The target was the flagellar secretion chaperone FliS from Arsenophonus.

Target sequence: MNSSTVETMYAQVDIESQILNASPYQLVQILYKEALSALKRAVIFVEQNNIQQKNNAISKAIAIIGEGLNGGIDREKGGEIGENMALLYDYMIRELLHASLHNDVDRIQHVIKLLTDSAQTWAQLNDPARKSNEQ

Starting minibinder sequence: MTKKELIEKLKELGKAAKGKLFGGKPEELAAKAKEKKGDPEPRKKYEAAFEQYKKDKEEMEEFFSDENLSKLSEEELESLIELYEEILKKQ

All structures and binding outcomes here are computed predictions, with no measurements behind them.

## Mutant 1: Leu83

Alanine in place of the binder's Leu83 impaired predicted binding. On helix 5, the leucine had rested against the target's Asn55 and Ser59. The mutant could not be placed reliably, probably because a methyl group was too short to cover that surface. The starting design remained the template, the best design so far.

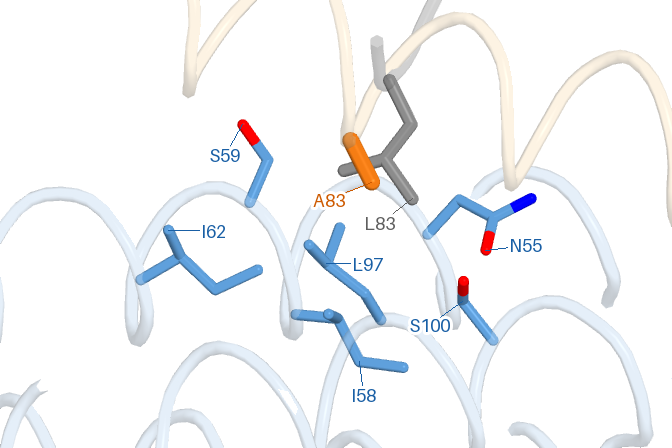
Alanine (orange) in place of Leu83 (gray), overlaid on the template's pose, with target residues including Asn55 and Ser59 in blue. Here and below, any dashes link polar atoms that lie close in one sampled model; the text counts only contacts that most of the models share.

## Mutant 2: Glu82

With phenylalanine swapped in for Glu82, the design ended up a weaker predicted binder. This helix 5 glutamate had formed a hydrogen bond with the target's Gln52. A phenyl ring cannot replace that bond, which may explain why the mutant's binding mode was uncertain.

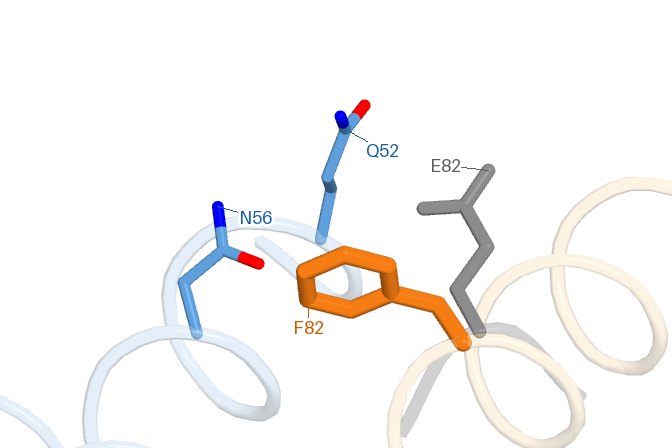
Phenylalanine in place of Glu82, near the target's Gln52 and Asn56.

## Mutant 3: Asp56

Histidine in place of Asp56 was evaluated next, and the mutant was predicted to bind more loosely than the template. From helix 3, the aspartate had made a salt bridge with the target's Arg94 and a backbone hydrogen bond to His98, despite the like charge of nearby Glu95. No dependable complex emerged, suggesting that the bridge outweighed the repulsion.

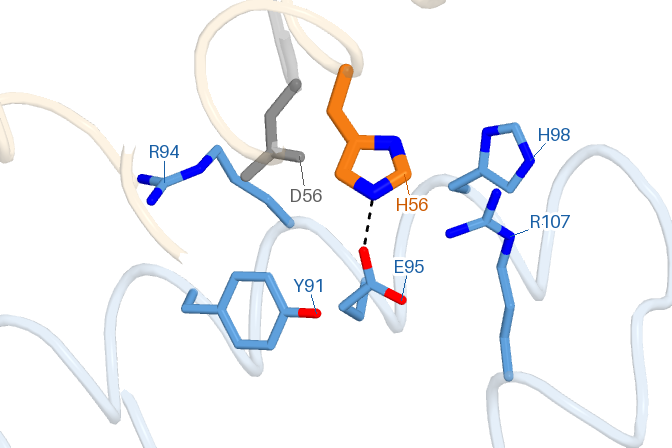
Histidine in place of Asp56, near the target's Arg94, Glu95 and His98.

## Mutant 4: Leu29

Glutamine in place of Leu29 gave a poorer predicted binder than the template. The leucine, on helix 2, had only grazed the target's Leu87, yet the mutant lacked a well-defined position. So light a contact explained little, although a polar amide may have disturbed local hydrophobic packing.

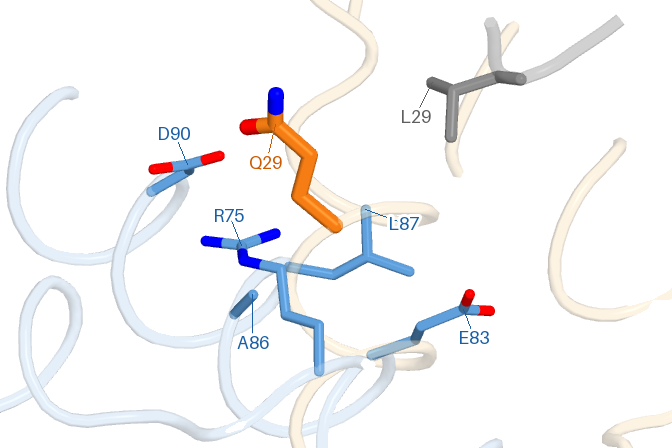
Glutamine in place of Leu29, overlaid on the template's pose near the target's Leu87.

## Mutant 5: Met60

Modelling glycine in place of Met60 indicated impaired binding. The methionine had just brushed the target's His98, and the mutant's contacts could not be assigned. Glycine removes side-chain packing and favors a flexible backbone, so it may have destabilized helix 3.

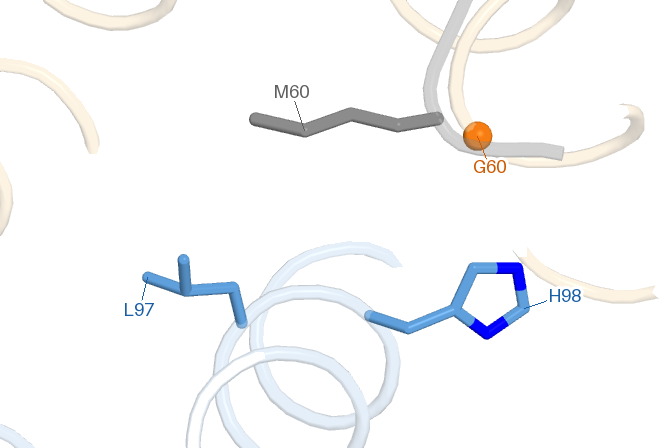
Glycine in place of Met60, near the target's Leu97 and His98.

## Mutant 6: Lys45

With arginine in place of Lys45, the binder ended up weaker in the prediction. This helix 3 lysine had formed a salt bridge with the target's Glu80 and a hydrogen bond with Asn84. Arginine preserved the charge but gave no trustworthy arrangement, perhaps because its broad guanidinium group fitted less well.

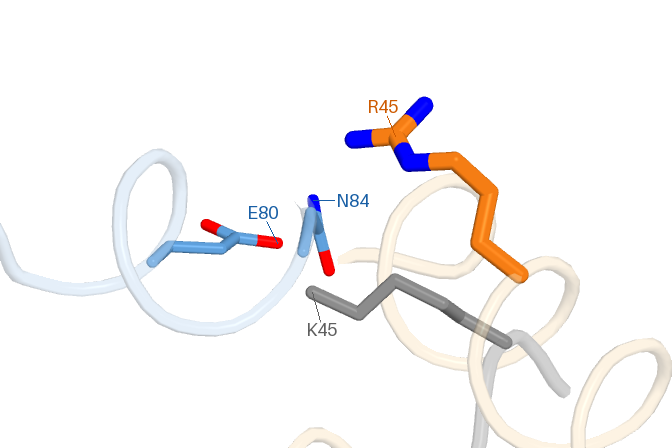
Arginine in place of Lys45, near the target's Glu80 and Asn84.

## Mutant 7: Pro42

When lysine in place of Pro42 was evaluated, the result was a tighter predicted binder. On helix 3, proline had scarcely reached the target's Glu80, whereas lysine lay against it. A long, positive side chain plausibly suited this acidic patch, although no salt bridge appeared. This mutant became the template.

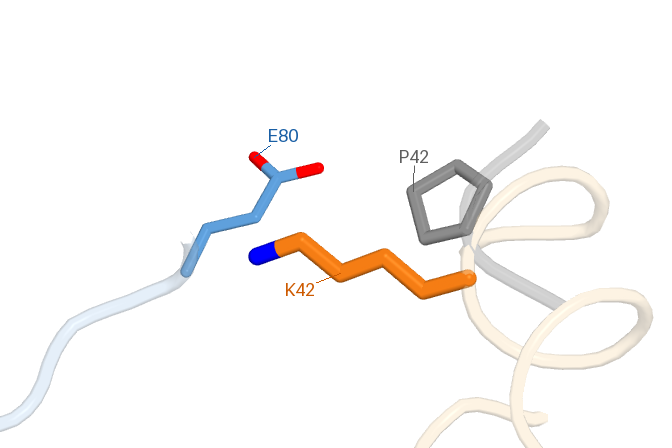
Lysine in place of Pro42, near the target's Glu80.

## Mutant 8: Lys42

Methionine in place of Lys42 made a poorer predicted binder than the new template. Lysine's contact with the target's Glu80 gave way to an uncertain placement of the binder. Methionine is similarly long but neutral, which suggested that charge or polarity mattered as well as reach.

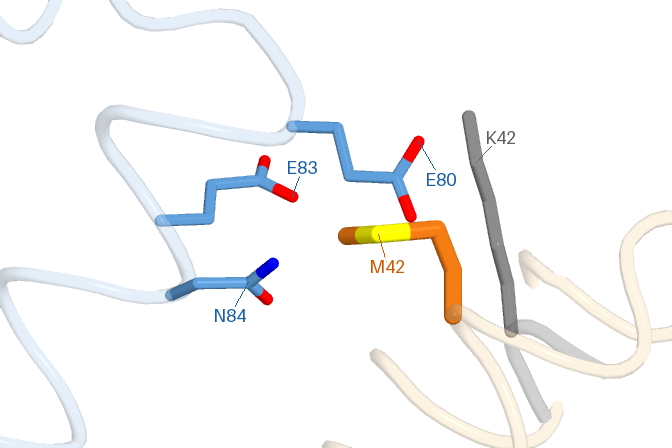
Methionine in place of Lys42, overlaid on the template's pose near the target's Glu80, Glu83 and Asn84.

## Mutant 9: Ser79

The prediction for phenylalanine in place of Ser79 was severely impaired binding. The small helix 5 serine had hydrogen-bonded to the target's Gln52 and Asn55. The mutant found no convincing fit, probably because the ring both removed those bonds and crowded a polar site.

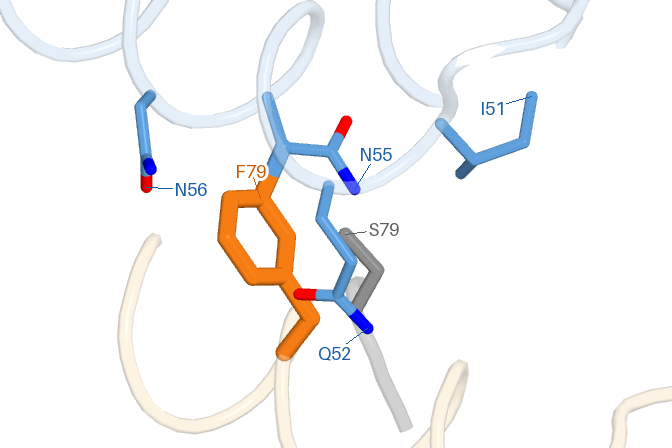
Phenylalanine in place of Ser79, near the target's Gln52 and Asn55.

## Mutant 10: Tyr84

Swapping in arginine for Tyr84 left a far weaker predicted binder. The tyrosine, on helix 5, had leaned on the target's Leu97 and Leu101. Burying a charge against leucines is costly, a likely reason why the modelled complex became unreliable.

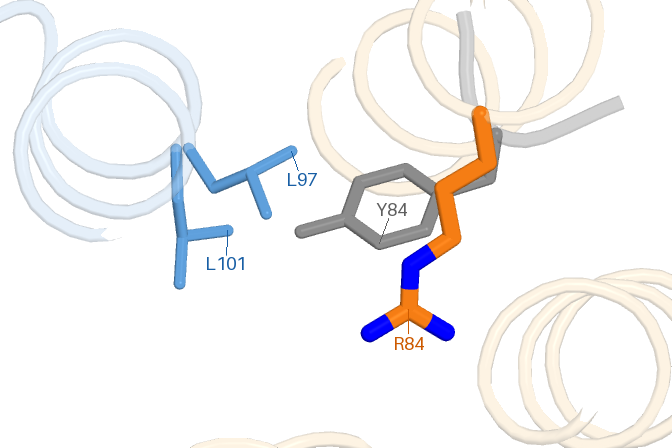
Arginine in place of Tyr84, near the target's Leu97 and Leu101.

## Mutant 11: Asp56

Arginine in place of Asp56 was evaluated, and computed binding was far looser than the template's. The mutant's geometry was unresolved, but charge reversal presumably turned the salt bridge with the target's Arg94 into a repulsion. Any attraction to the neighboring Glu95 apparently failed to compensate.

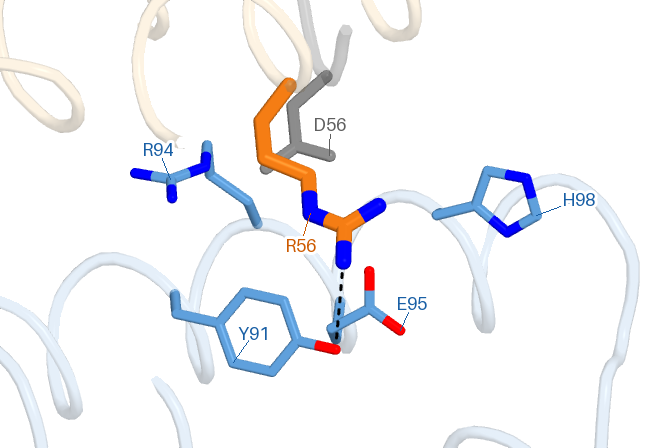
Arginine in place of Asp56, near the target's Arg94 and Glu95.

## Mutant 12: Tyr46

Alanine in place of Tyr46 yielded a much poorer predicted binder. This helix 3 tyrosine had pressed against the target's Glu83 and hydrogen-bonded to it. Losing ring and hydroxyl together probably accounted for the ill-defined interface, though their contributions could not be separated.

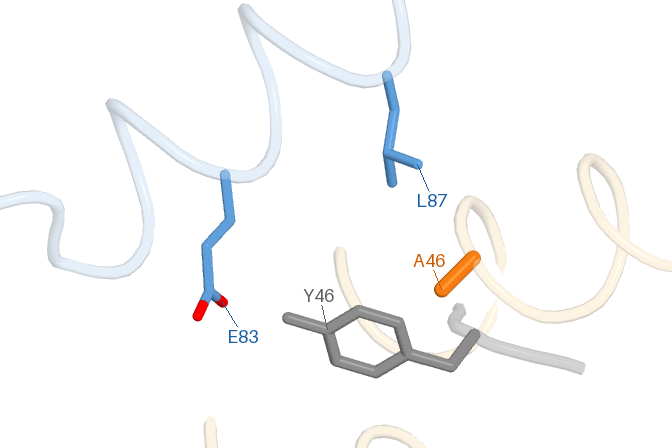
Alanine in place of Tyr46, overlaid on the template's pose near the target's Glu83 and Leu87.

## Mutant 13: Asp56

For tyrosine in place of Asp56, the model returned greatly impaired binding, with no clear bound orientation. Like histidine and arginine, tyrosine was larger than aspartate and lacked its negative charge. All these results were consistent with a need for a compact acid beside the target's Arg94.

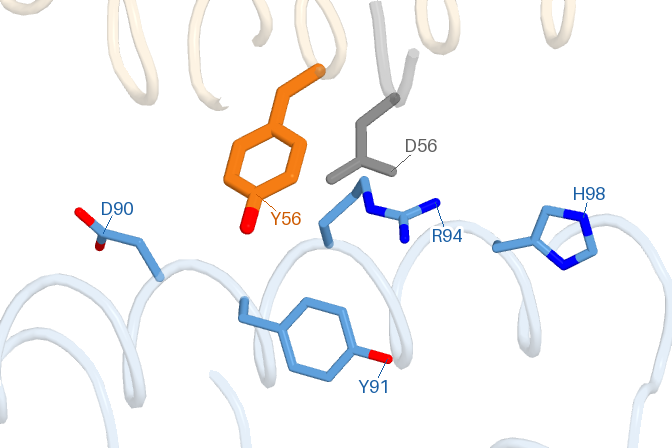
Tyrosine in place of Asp56, near the target's Tyr91, Arg94 and His98.

## Mutant 14: Glu59

With glycine in place of Glu59, predicted binding ended up much weaker. The glutamate had lain along the target's His98 and formed a salt bridge with Arg107. Glycine could supply neither contact and may also have loosened helix 3. Where the mutant sat remained doubtful.

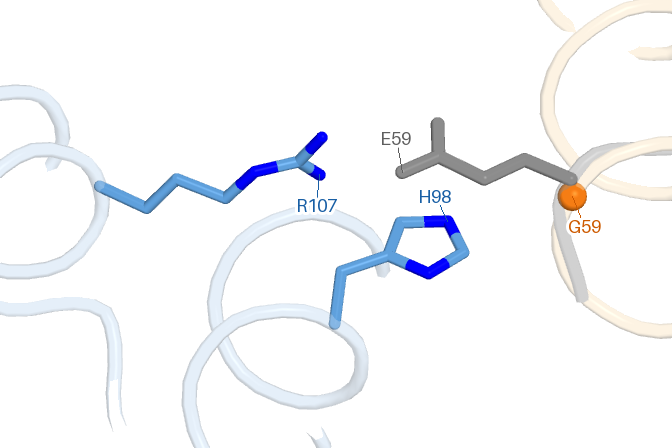
Glycine in place of Glu59, overlaid on the template's pose near the target's His98 and Arg107.

## Mutant 15: Lys90

Asparagine in place of Lys90 was evaluated next and gave a tighter predicted binder. At the end of helix 5, lysine had only skimmed the target's Ala63 and Glu67, and asparagine made no lasting contact. Elsewhere, the binder's Asp56 regained a backbone hydrogen bond to the target's His98, absent from the template. The local contacts did not explain the gain. This mutant, retaining Lys42, became the template.

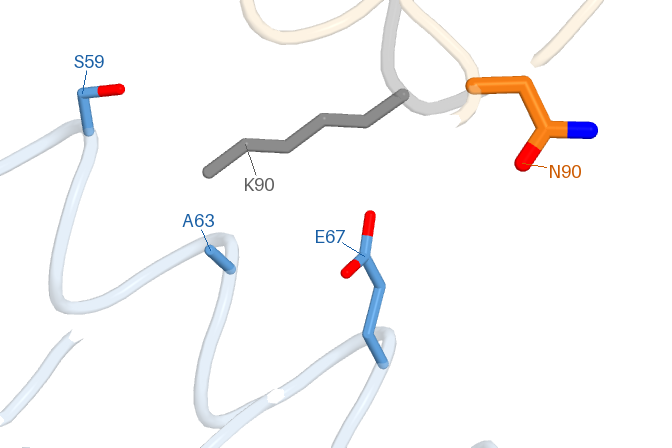
Asparagine in place of Lys90, near the target's Ala63 and Glu67.

## Mutant 16: Phe63

Aspartate in place of Phe63 produced a far better predicted binder than the template. On helix 3, phenylalanine had rested on the target's Leu101 and His102. Aspartate kept those contacts and added hydrogen bonds to His98 and His102, suggesting that these histidines preferred a polar partner.

Elsewhere in the binder, Glu75 met the target's Ile51, and Glu59 approached the like charge of the target's Glu95. Asp56 lost its backbone hydrogen bond, while Phe64 and Tyr84 lost contact with the target's Leu101. The new bonds seemingly outweighed these costs, and the mutation was carried forward.

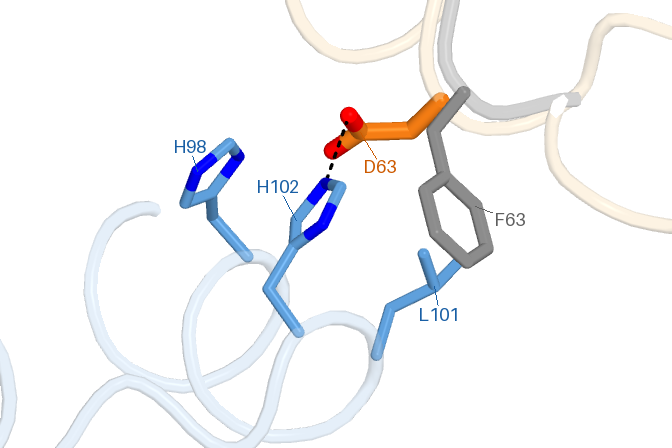
Aspartate in place of Phe63, near the target's His98, Leu101 and His102.

## Mutant 17: Glu12

Modelling lysine in place of Glu12 showed essentially unaltered binding. Neither side chain on helix 1 engaged the target consistently, which probably made the charge reversal tolerable. The binder's Lys42 gained a salt bridge with the target's Glu80 without evident benefit, and the template was kept.

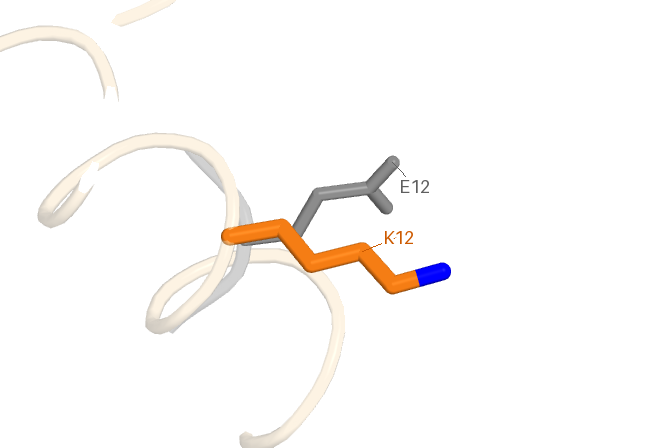
Lysine in place of Glu12, with no target residue close enough to be drawn.

## Mutant 18: Asn90

With arginine swapped in for Asn90, the mutant was predicted to bind much like the template. Asparagine by now touched the target's Glu67. Arginine formed a salt bridge with that residue and also reached Ala63. The cost of ordering a long side chain near the chain's end may have offset these contacts, and the mutation was not retained.

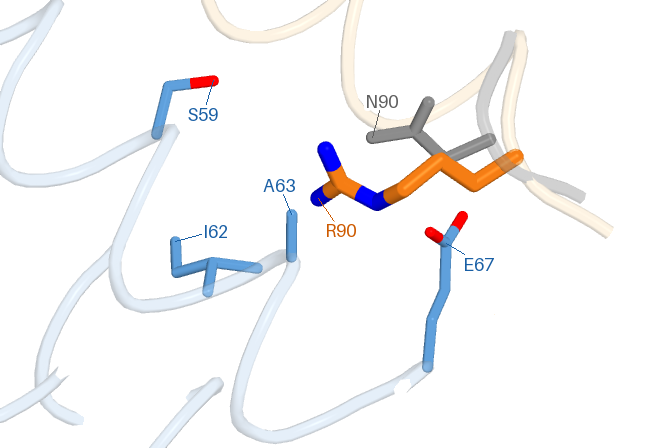
Arginine in place of Asn90, near the target's Ala63 and Glu67.

## The final design and the preferences of FliS

The best design was mutant 16, which combined Lys42, Asp63 and Asn90. It had a confidently modelled interface and was predicted to bind far better than the starting design.

Final sequence: MTKKELIEKLKELGKAAKGKLFGGKPEELAAKAKEKKGDPEKRKKYEAAFEQYKKDKEEMEEDFSDENLSKLSEEELESLIELYEEILKNQ

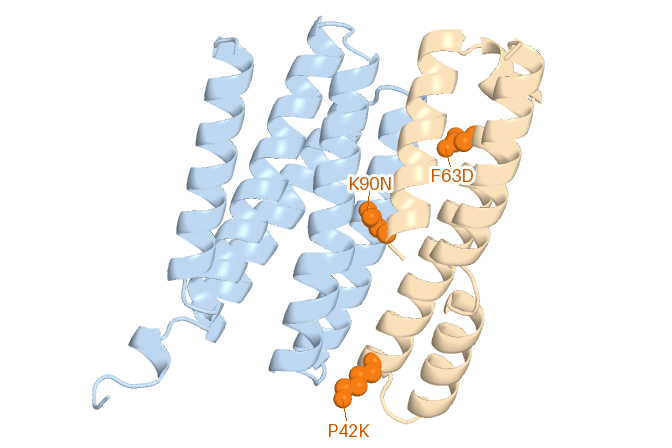
The final complex, with the target pale blue, the binder pale orange and the side chains that differ from the start as orange spheres.

The predictions favored an interface carried mainly by binder helices 3 and 5. On helix 3, they favored lysines at 42 and 45 and tyrosine at 46, near the target's acidic Glu80 and Glu83. Further along, they favored acids at 56, 59 and 63, facing the target's Arg94, Arg107 and the His98 and His102 pair, respectively. On helix 5, they favored a small hydrogen-bonding residue at 79 and glutamate at 82 by the target's Gln52, followed by leucine at 83 and tyrosine at 84 for packing. Asparagine and arginine served about equally at 90.

The predictions disfavored aromatic rings at binder positions 56, 63, 79 and 82, arginine at 45, 56 and 84, methionine at 42 and lysine at 90. They also argued against trimming 46, 59, 60 or 83 to a minimal side chain, and against making Leu29 polar, however light its contact with the target appeared.